# Mutations in a minibinder modelled against a DUF4878 protein

The target was the DUF4878 domain-containing protein from *Methanofollis fontis*.

Target sequence: MNEDAIWDLLSADAQSKESKDSIYNTIYGIYSQGTKPYDYEITNIDETGAKAIVYVSIKSKVQGYKITSDLEVPFVFEDETWKIDDFVVLI

Starting binder: MSKKDKKKLKKLRKELEKIEENPKLFEEFLDKLNDFYSKLSKKEGLKGLSVEARARAFLFRISYAMGEYEDGEYFKKEKEEILKEIDERLSQ

Folding the sequences together gives this model.
């Protein structure tokens, strides 16, 4: 599990709400429930100033059934790059 | 997109074609692509390009953290999607 790489993508505000352990437990929890993402697509991007929302459609298999989840991933421009401004779990 | 920008993007495309399944090399490539798109978006007033490349890096790292990188199908699919997006931009 490479939660350090995910941690580095988070904004300072997102990091204040999480820990590396909380990120690990969230990801491990999804994996242990048998959720297997097999496709994702960025469907839209709303960028305004130093903030953006990236819309992602995720296709997963859960116990043999295919599901589609739609997520909104917030970004903020911070320290000369785009950072994830809230840790959003992708299924 | 200028002729110089198209030439740079074609070079990035060739680099991506040669990258085999190696998470570190792929992440390094995504950073280069993000840098290119960041400069392009500033030059042409386009929004979304840099944050899109960063979002792909995040999605790839989530998949890598979940162990999906051991299934070569996921890497192959992501690489093909990026090649397709590059080709679409080169055709403009």

All structures and binding outcomes here were predicted by computation, and none was measured.

## Binder helices 3 and 4

The first candidate combined E52K and Y74I, and its complex was predicted to be more stable than the starting one. On binder helix 3, E52 had touched target I45, whereas lysine reached both I42 and I45. On helix 4, isoleucine kept the tyrosine's contact with target Y40 and added Y38. Either extension could have helped. This candidate became the reference, the best design so far and the basis for further mutations.

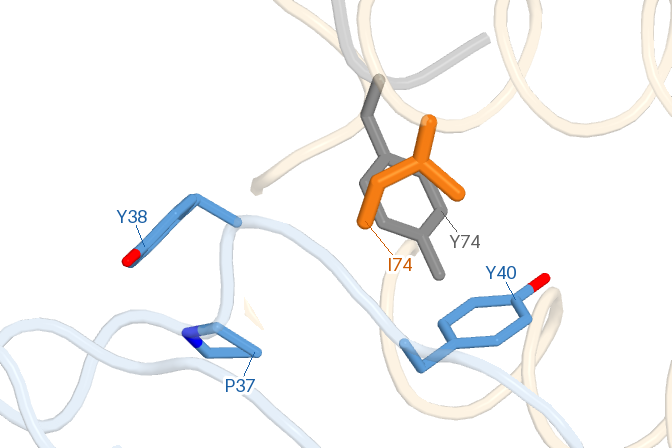
Y74I near target P37, Y38 and Y40, with the old side chain gray, the new one orange and target residues blue. The close-ups each come from a single predicted structure, whose polar contacts are dashed; the description keeps to bonds found in a majority of the models.

Introduced into the reference, V51P lowered the predicted affinity and was discarded. Valine, early in helix 3, had nestled against target A52, V54, F75 and W82. Proline met E47 but lost V54 and F75, suggesting a poorer fit to this hydrophobic patch.

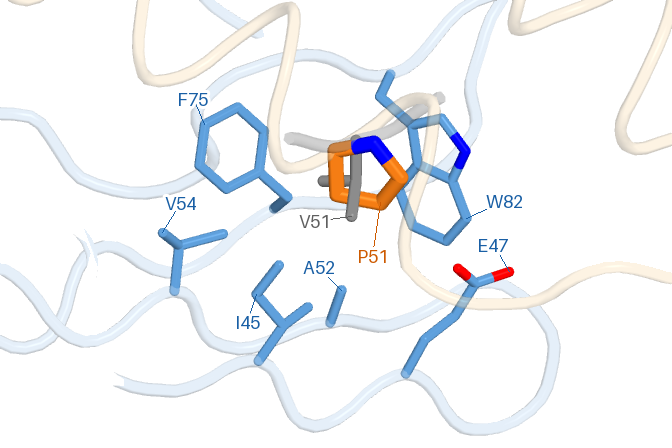
V51P with target I45, E47, A52, V54, F75 and W82.

Following I74W, the modelled complex was about equally stable, and I74 stayed. Tryptophan added target D39 to the Y38 and Y40 contacts, while binder E78 lost touch with Y40. The extra bulk brought no evident benefit.

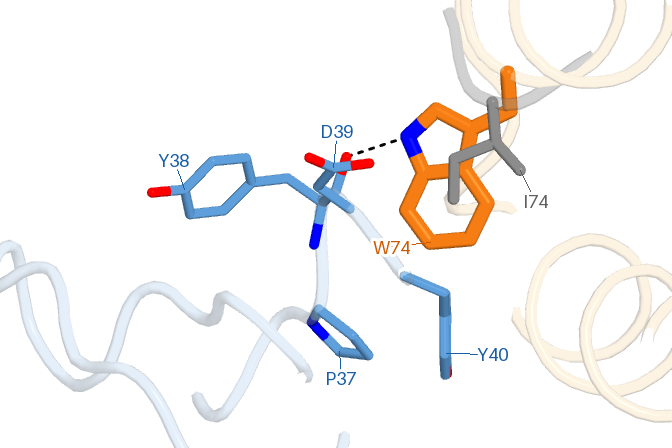
I74W with target P37, Y38, D39 and Y40.

In predicted binding, the variant carrying A57T and E78Q was improved, and it became the reference. Position 57 only grazed target L9 before and after. Glutamine 78 formed a hydrogen bond to the backbone of target Y40, where glutamate had simply packed, although binder K77 lost its own bond to that backbone. Removing a negative charge near an acidic target may have helped, but neither mutation was tested alone.

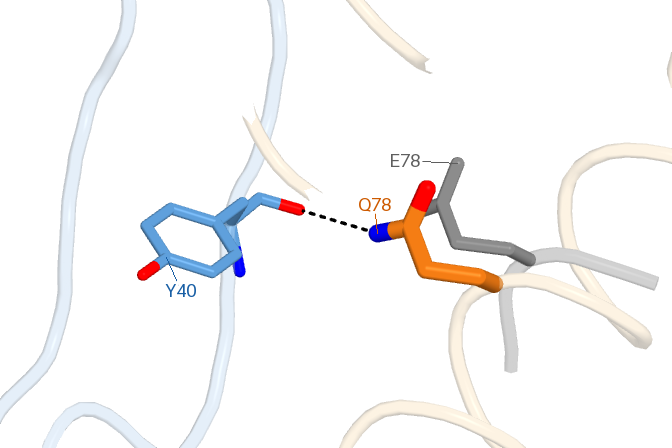
E78Q beside target Y40.

## Along binder helix 3

When edited by T57E, the binder was expected to bind less strongly, so T57 was kept. Glutamate pressed more closely on target L9 than threonine had, plausibly placing a charge against a nonpolar side chain. Elsewhere, binder L59 lost target I42 and binder E68 lost target P37.

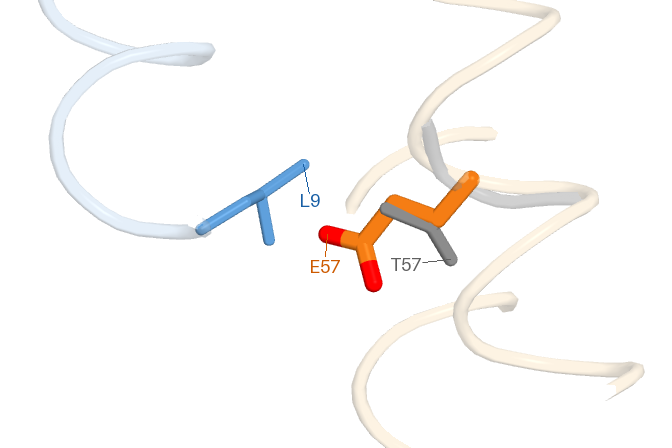
T57E beside target L9.

With R54S and S63M together, the complex was predicted to be about as stable as before, and neither was adopted. Arginine had hydrogen-bonded to target T81 and the W82 backbone, whereas serine barely reached them. Methionine 63 added target P37 to the existing Y40 contact. A gain at one site may have masked a loss at the other.

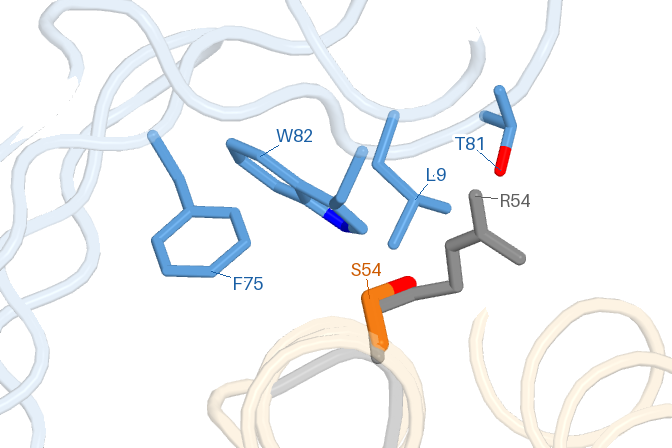
R54S with target L9, F75, T81 and W82.

Introduced alone, S63F improved the computed affinity and was carried forward. Serine had touched only target Y40, while phenylalanine spanned P37, Y40 and I58. The ring probably covered nonpolar surface that the small polar residue had left exposed.

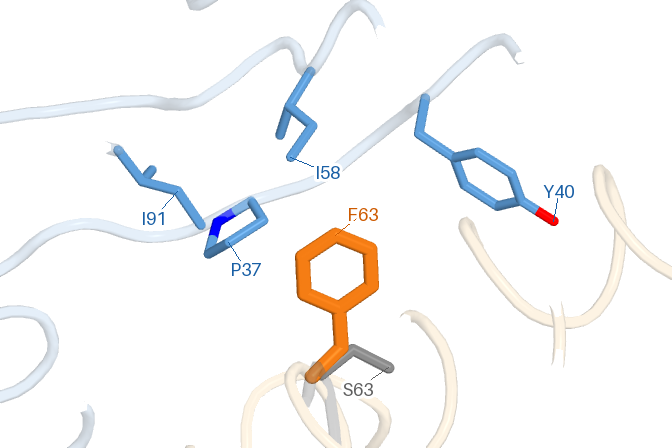
S63F with target P37, Y40, I58 and I91.

After K52I, predicted stability was essentially unchanged, and K52 remained. Isoleucine held target I45 but lost I42, while binder K77 gained contacts with target Y40. A positive charge at 52 therefore seemed dispensable.

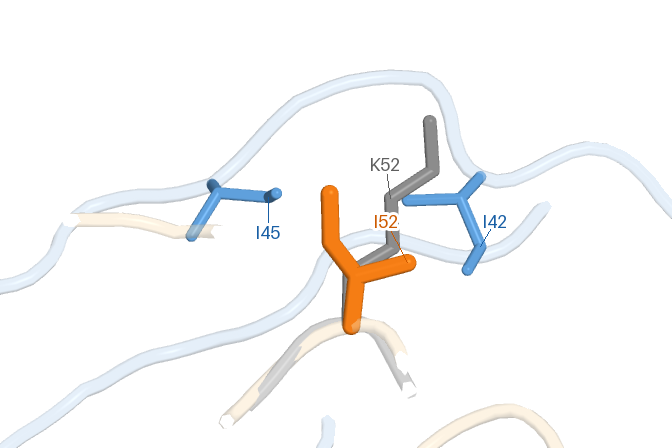
K52I with target I42 and I45.

For modelled binding, the F63Y variant matched the reference, which kept F63. Tyrosine lay against the same target residues, P37, Y40 and I58, so the ring appeared to matter and the hydroxyl to add little.

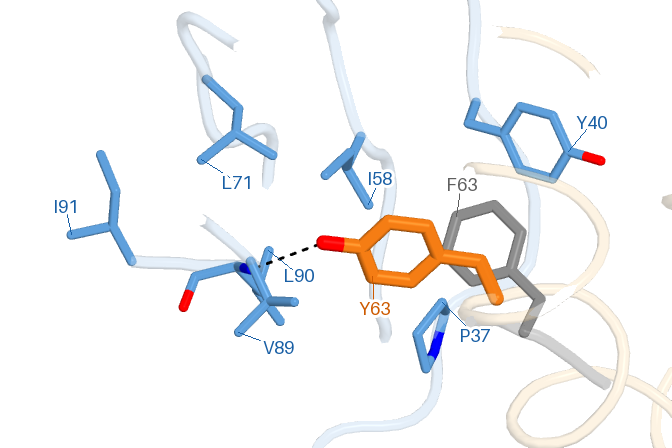
F63Y with target P37, Y40, I58, L71, V89, L90 and I91.

Edited by F58G and L59T, the binder was predicted to bind about as strongly, and the pair was not retained. F58 had contacted target L9, V73, I84 and F87, while glycine scarcely brushed L9. Threonine 59 kept target Y40 but gave up V56. The contacts did not explain why so much lost packing was tolerated.

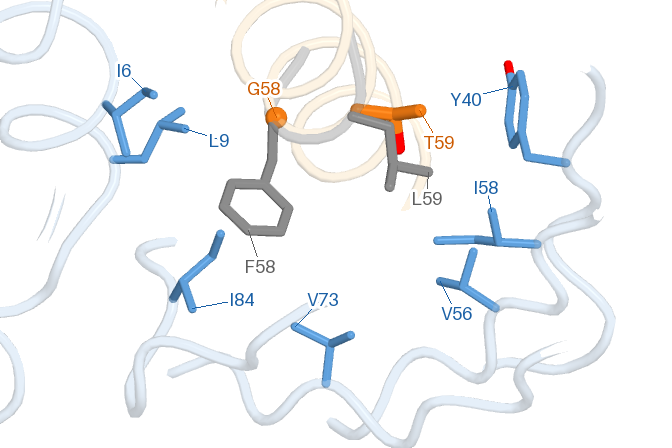
F58G and L59T with target I6, L9, Y40, V56, I58, V73 and I84.

Once the binder acquired V51G, the modelled complex was far less stable, so V51 stayed. Glycine lost target A52 and made only faint contact with V54, F75 and W82. Together with the proline result, this suggested that the patch needed a nonpolar side chain shaped to fill it. Both replacements could also have disturbed the helix.

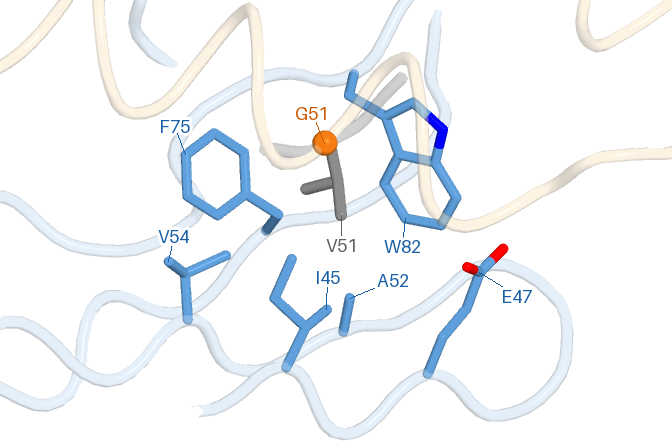
V51G with target I45, E47, A52, V54, F75 and W82.

Placed in the reference, F58E compromised the predicted affinity and was dropped. Glutamate retained only target L9 among the ring's partners, and binder R54 lost its bond to the target W82 backbone. Because glycine had been tolerated here alongside L59T, a charge in hydrophobic surroundings was a likelier cause than loss of the ring alone.

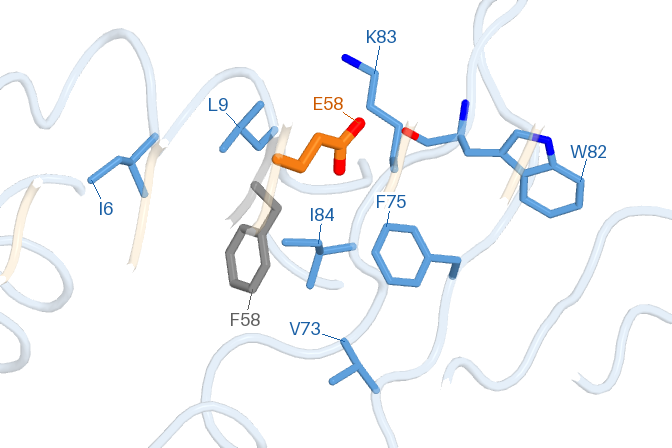
F58E with target I6, L9, V73, F75, W82, K83 and I84.

## The surfaces around target Y40 and W82

Following Q78L, the complex was predicted to be more stable, and this candidate became the reference. In the preceding model, Q78 had rested against target Y40, and leucine did the same, presumably offering the ring a better nonpolar partner. Nearby contacts also shifted: binder M66, I74 and K77 gained target T35, D39 and Y40 respectively, while binder F63 lost Y40.

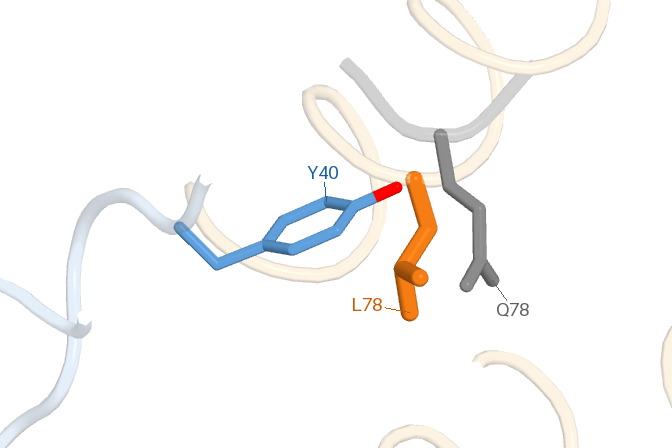
Q78L beside target Y40.

In terms of expected binding, the R54K variant was little changed, and R54 was kept. Lysine still leaned on target W82 but made neither of arginine's hydrogen bonds, implying that those bonds contributed little.

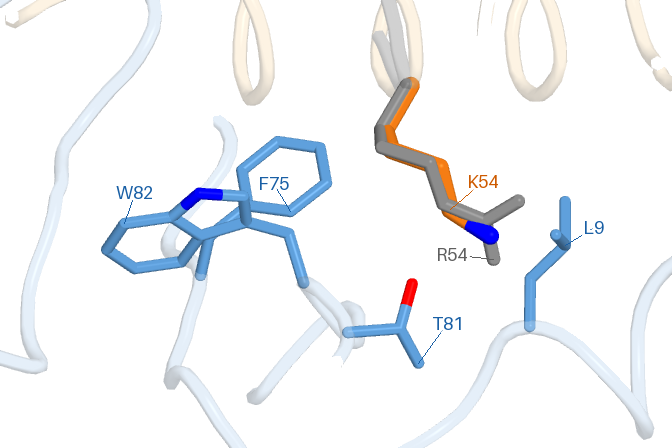
R54K with target L9, F75, T81 and W82.

When given I74T, the binder was predicted to hold the target about as strongly, and the reference stood. Threonine kept target P37 and Y38 but lost D39 and Y40, while binder F63 regained Y40. As with tryptophan, position 74 appeared permissive.

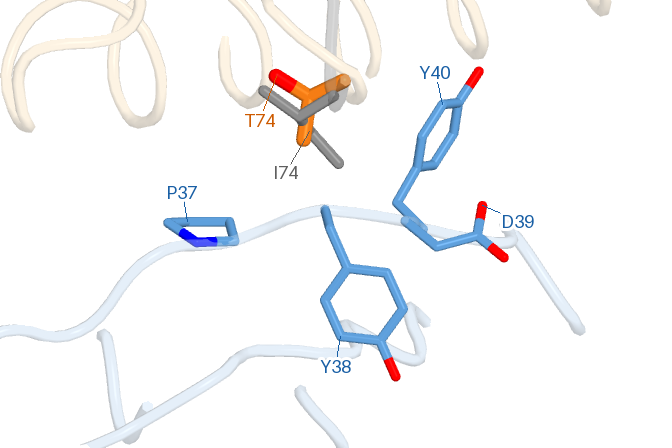
I74T with target P37, Y38, D39 and Y40.

With G48I and R54S combined, the computed complex was far less stable, and both were rejected. G48, in the loop before helix 3, had made a backbone hydrogen bond to target E47. Isoleucine replaced it with packing on target I45 and E47. Serine 54 touched target F75 and W82 without arginine's hydrogen bonds, and binder V51 lost target V54 and F75. The earlier tolerance of R54S, paired with S63M, suggested that bulk at 48 had displaced V51, although G48I was never isolated.

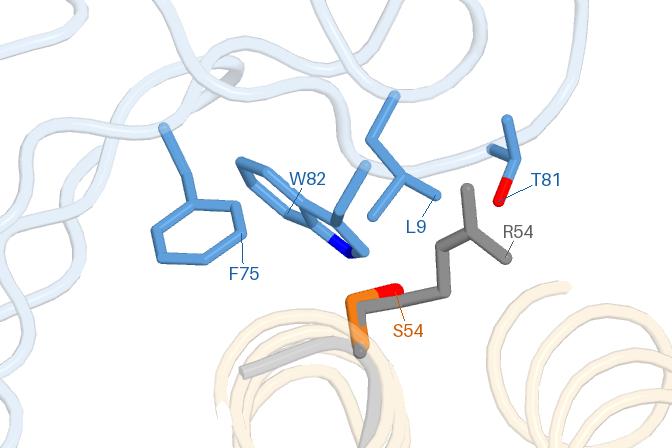
R54S with target L9, F75, T81 and W82.

## The resulting interface

The best design was the Q78L candidate, which differed from the start by E52K, A57T, S63F, Y74I and E78L. It was predicted to bind far better than the starting binder, with a confidently modelled interface.

Final binder: MSKKDKKKLKKLRKELEKIEENPKLFEEFLDKLNDFYSKLSKKEGLKGLSVKARARTFLFRIFYAMGEYEDGEIFKKLKEEILKEIDERLSQ

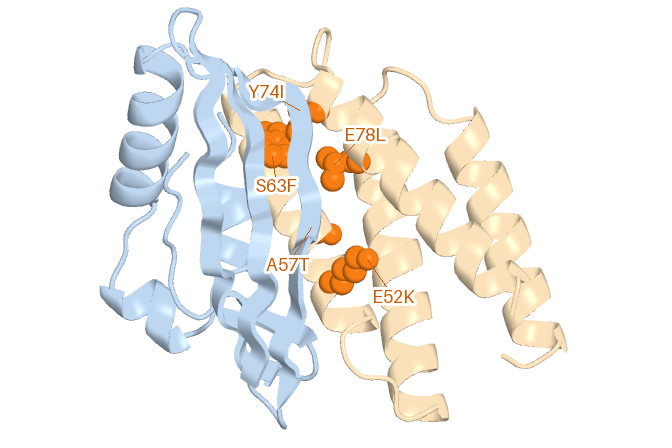
The final complex, with the target pale blue, the binder pale orange and side chains that differ from the start as orange spheres.

The predictions favored nonpolar coverage of two target surfaces. At the patch formed by target A52, V54, F75 and W82, they favored valine at binder position 51, preceded by a loop with glycine at 48. Around target P37, Y40 and I58, they favored an aromatic ring at 63, either phenylalanine or tyrosine, and leucine at 78 against Y40.

Between these surfaces, binder F58 and L59 supplied hydrophobic packing, though they could be reduced together without a clear predicted penalty. Position 52 accepted lysine or isoleucine, 54 arginine or lysine, and 74 isoleucine, tryptophan or threonine. The models disfavored glycine or proline at 51, glutamate at 57 or 58 near target L9, and, less certainly, a bulky side chain at 48.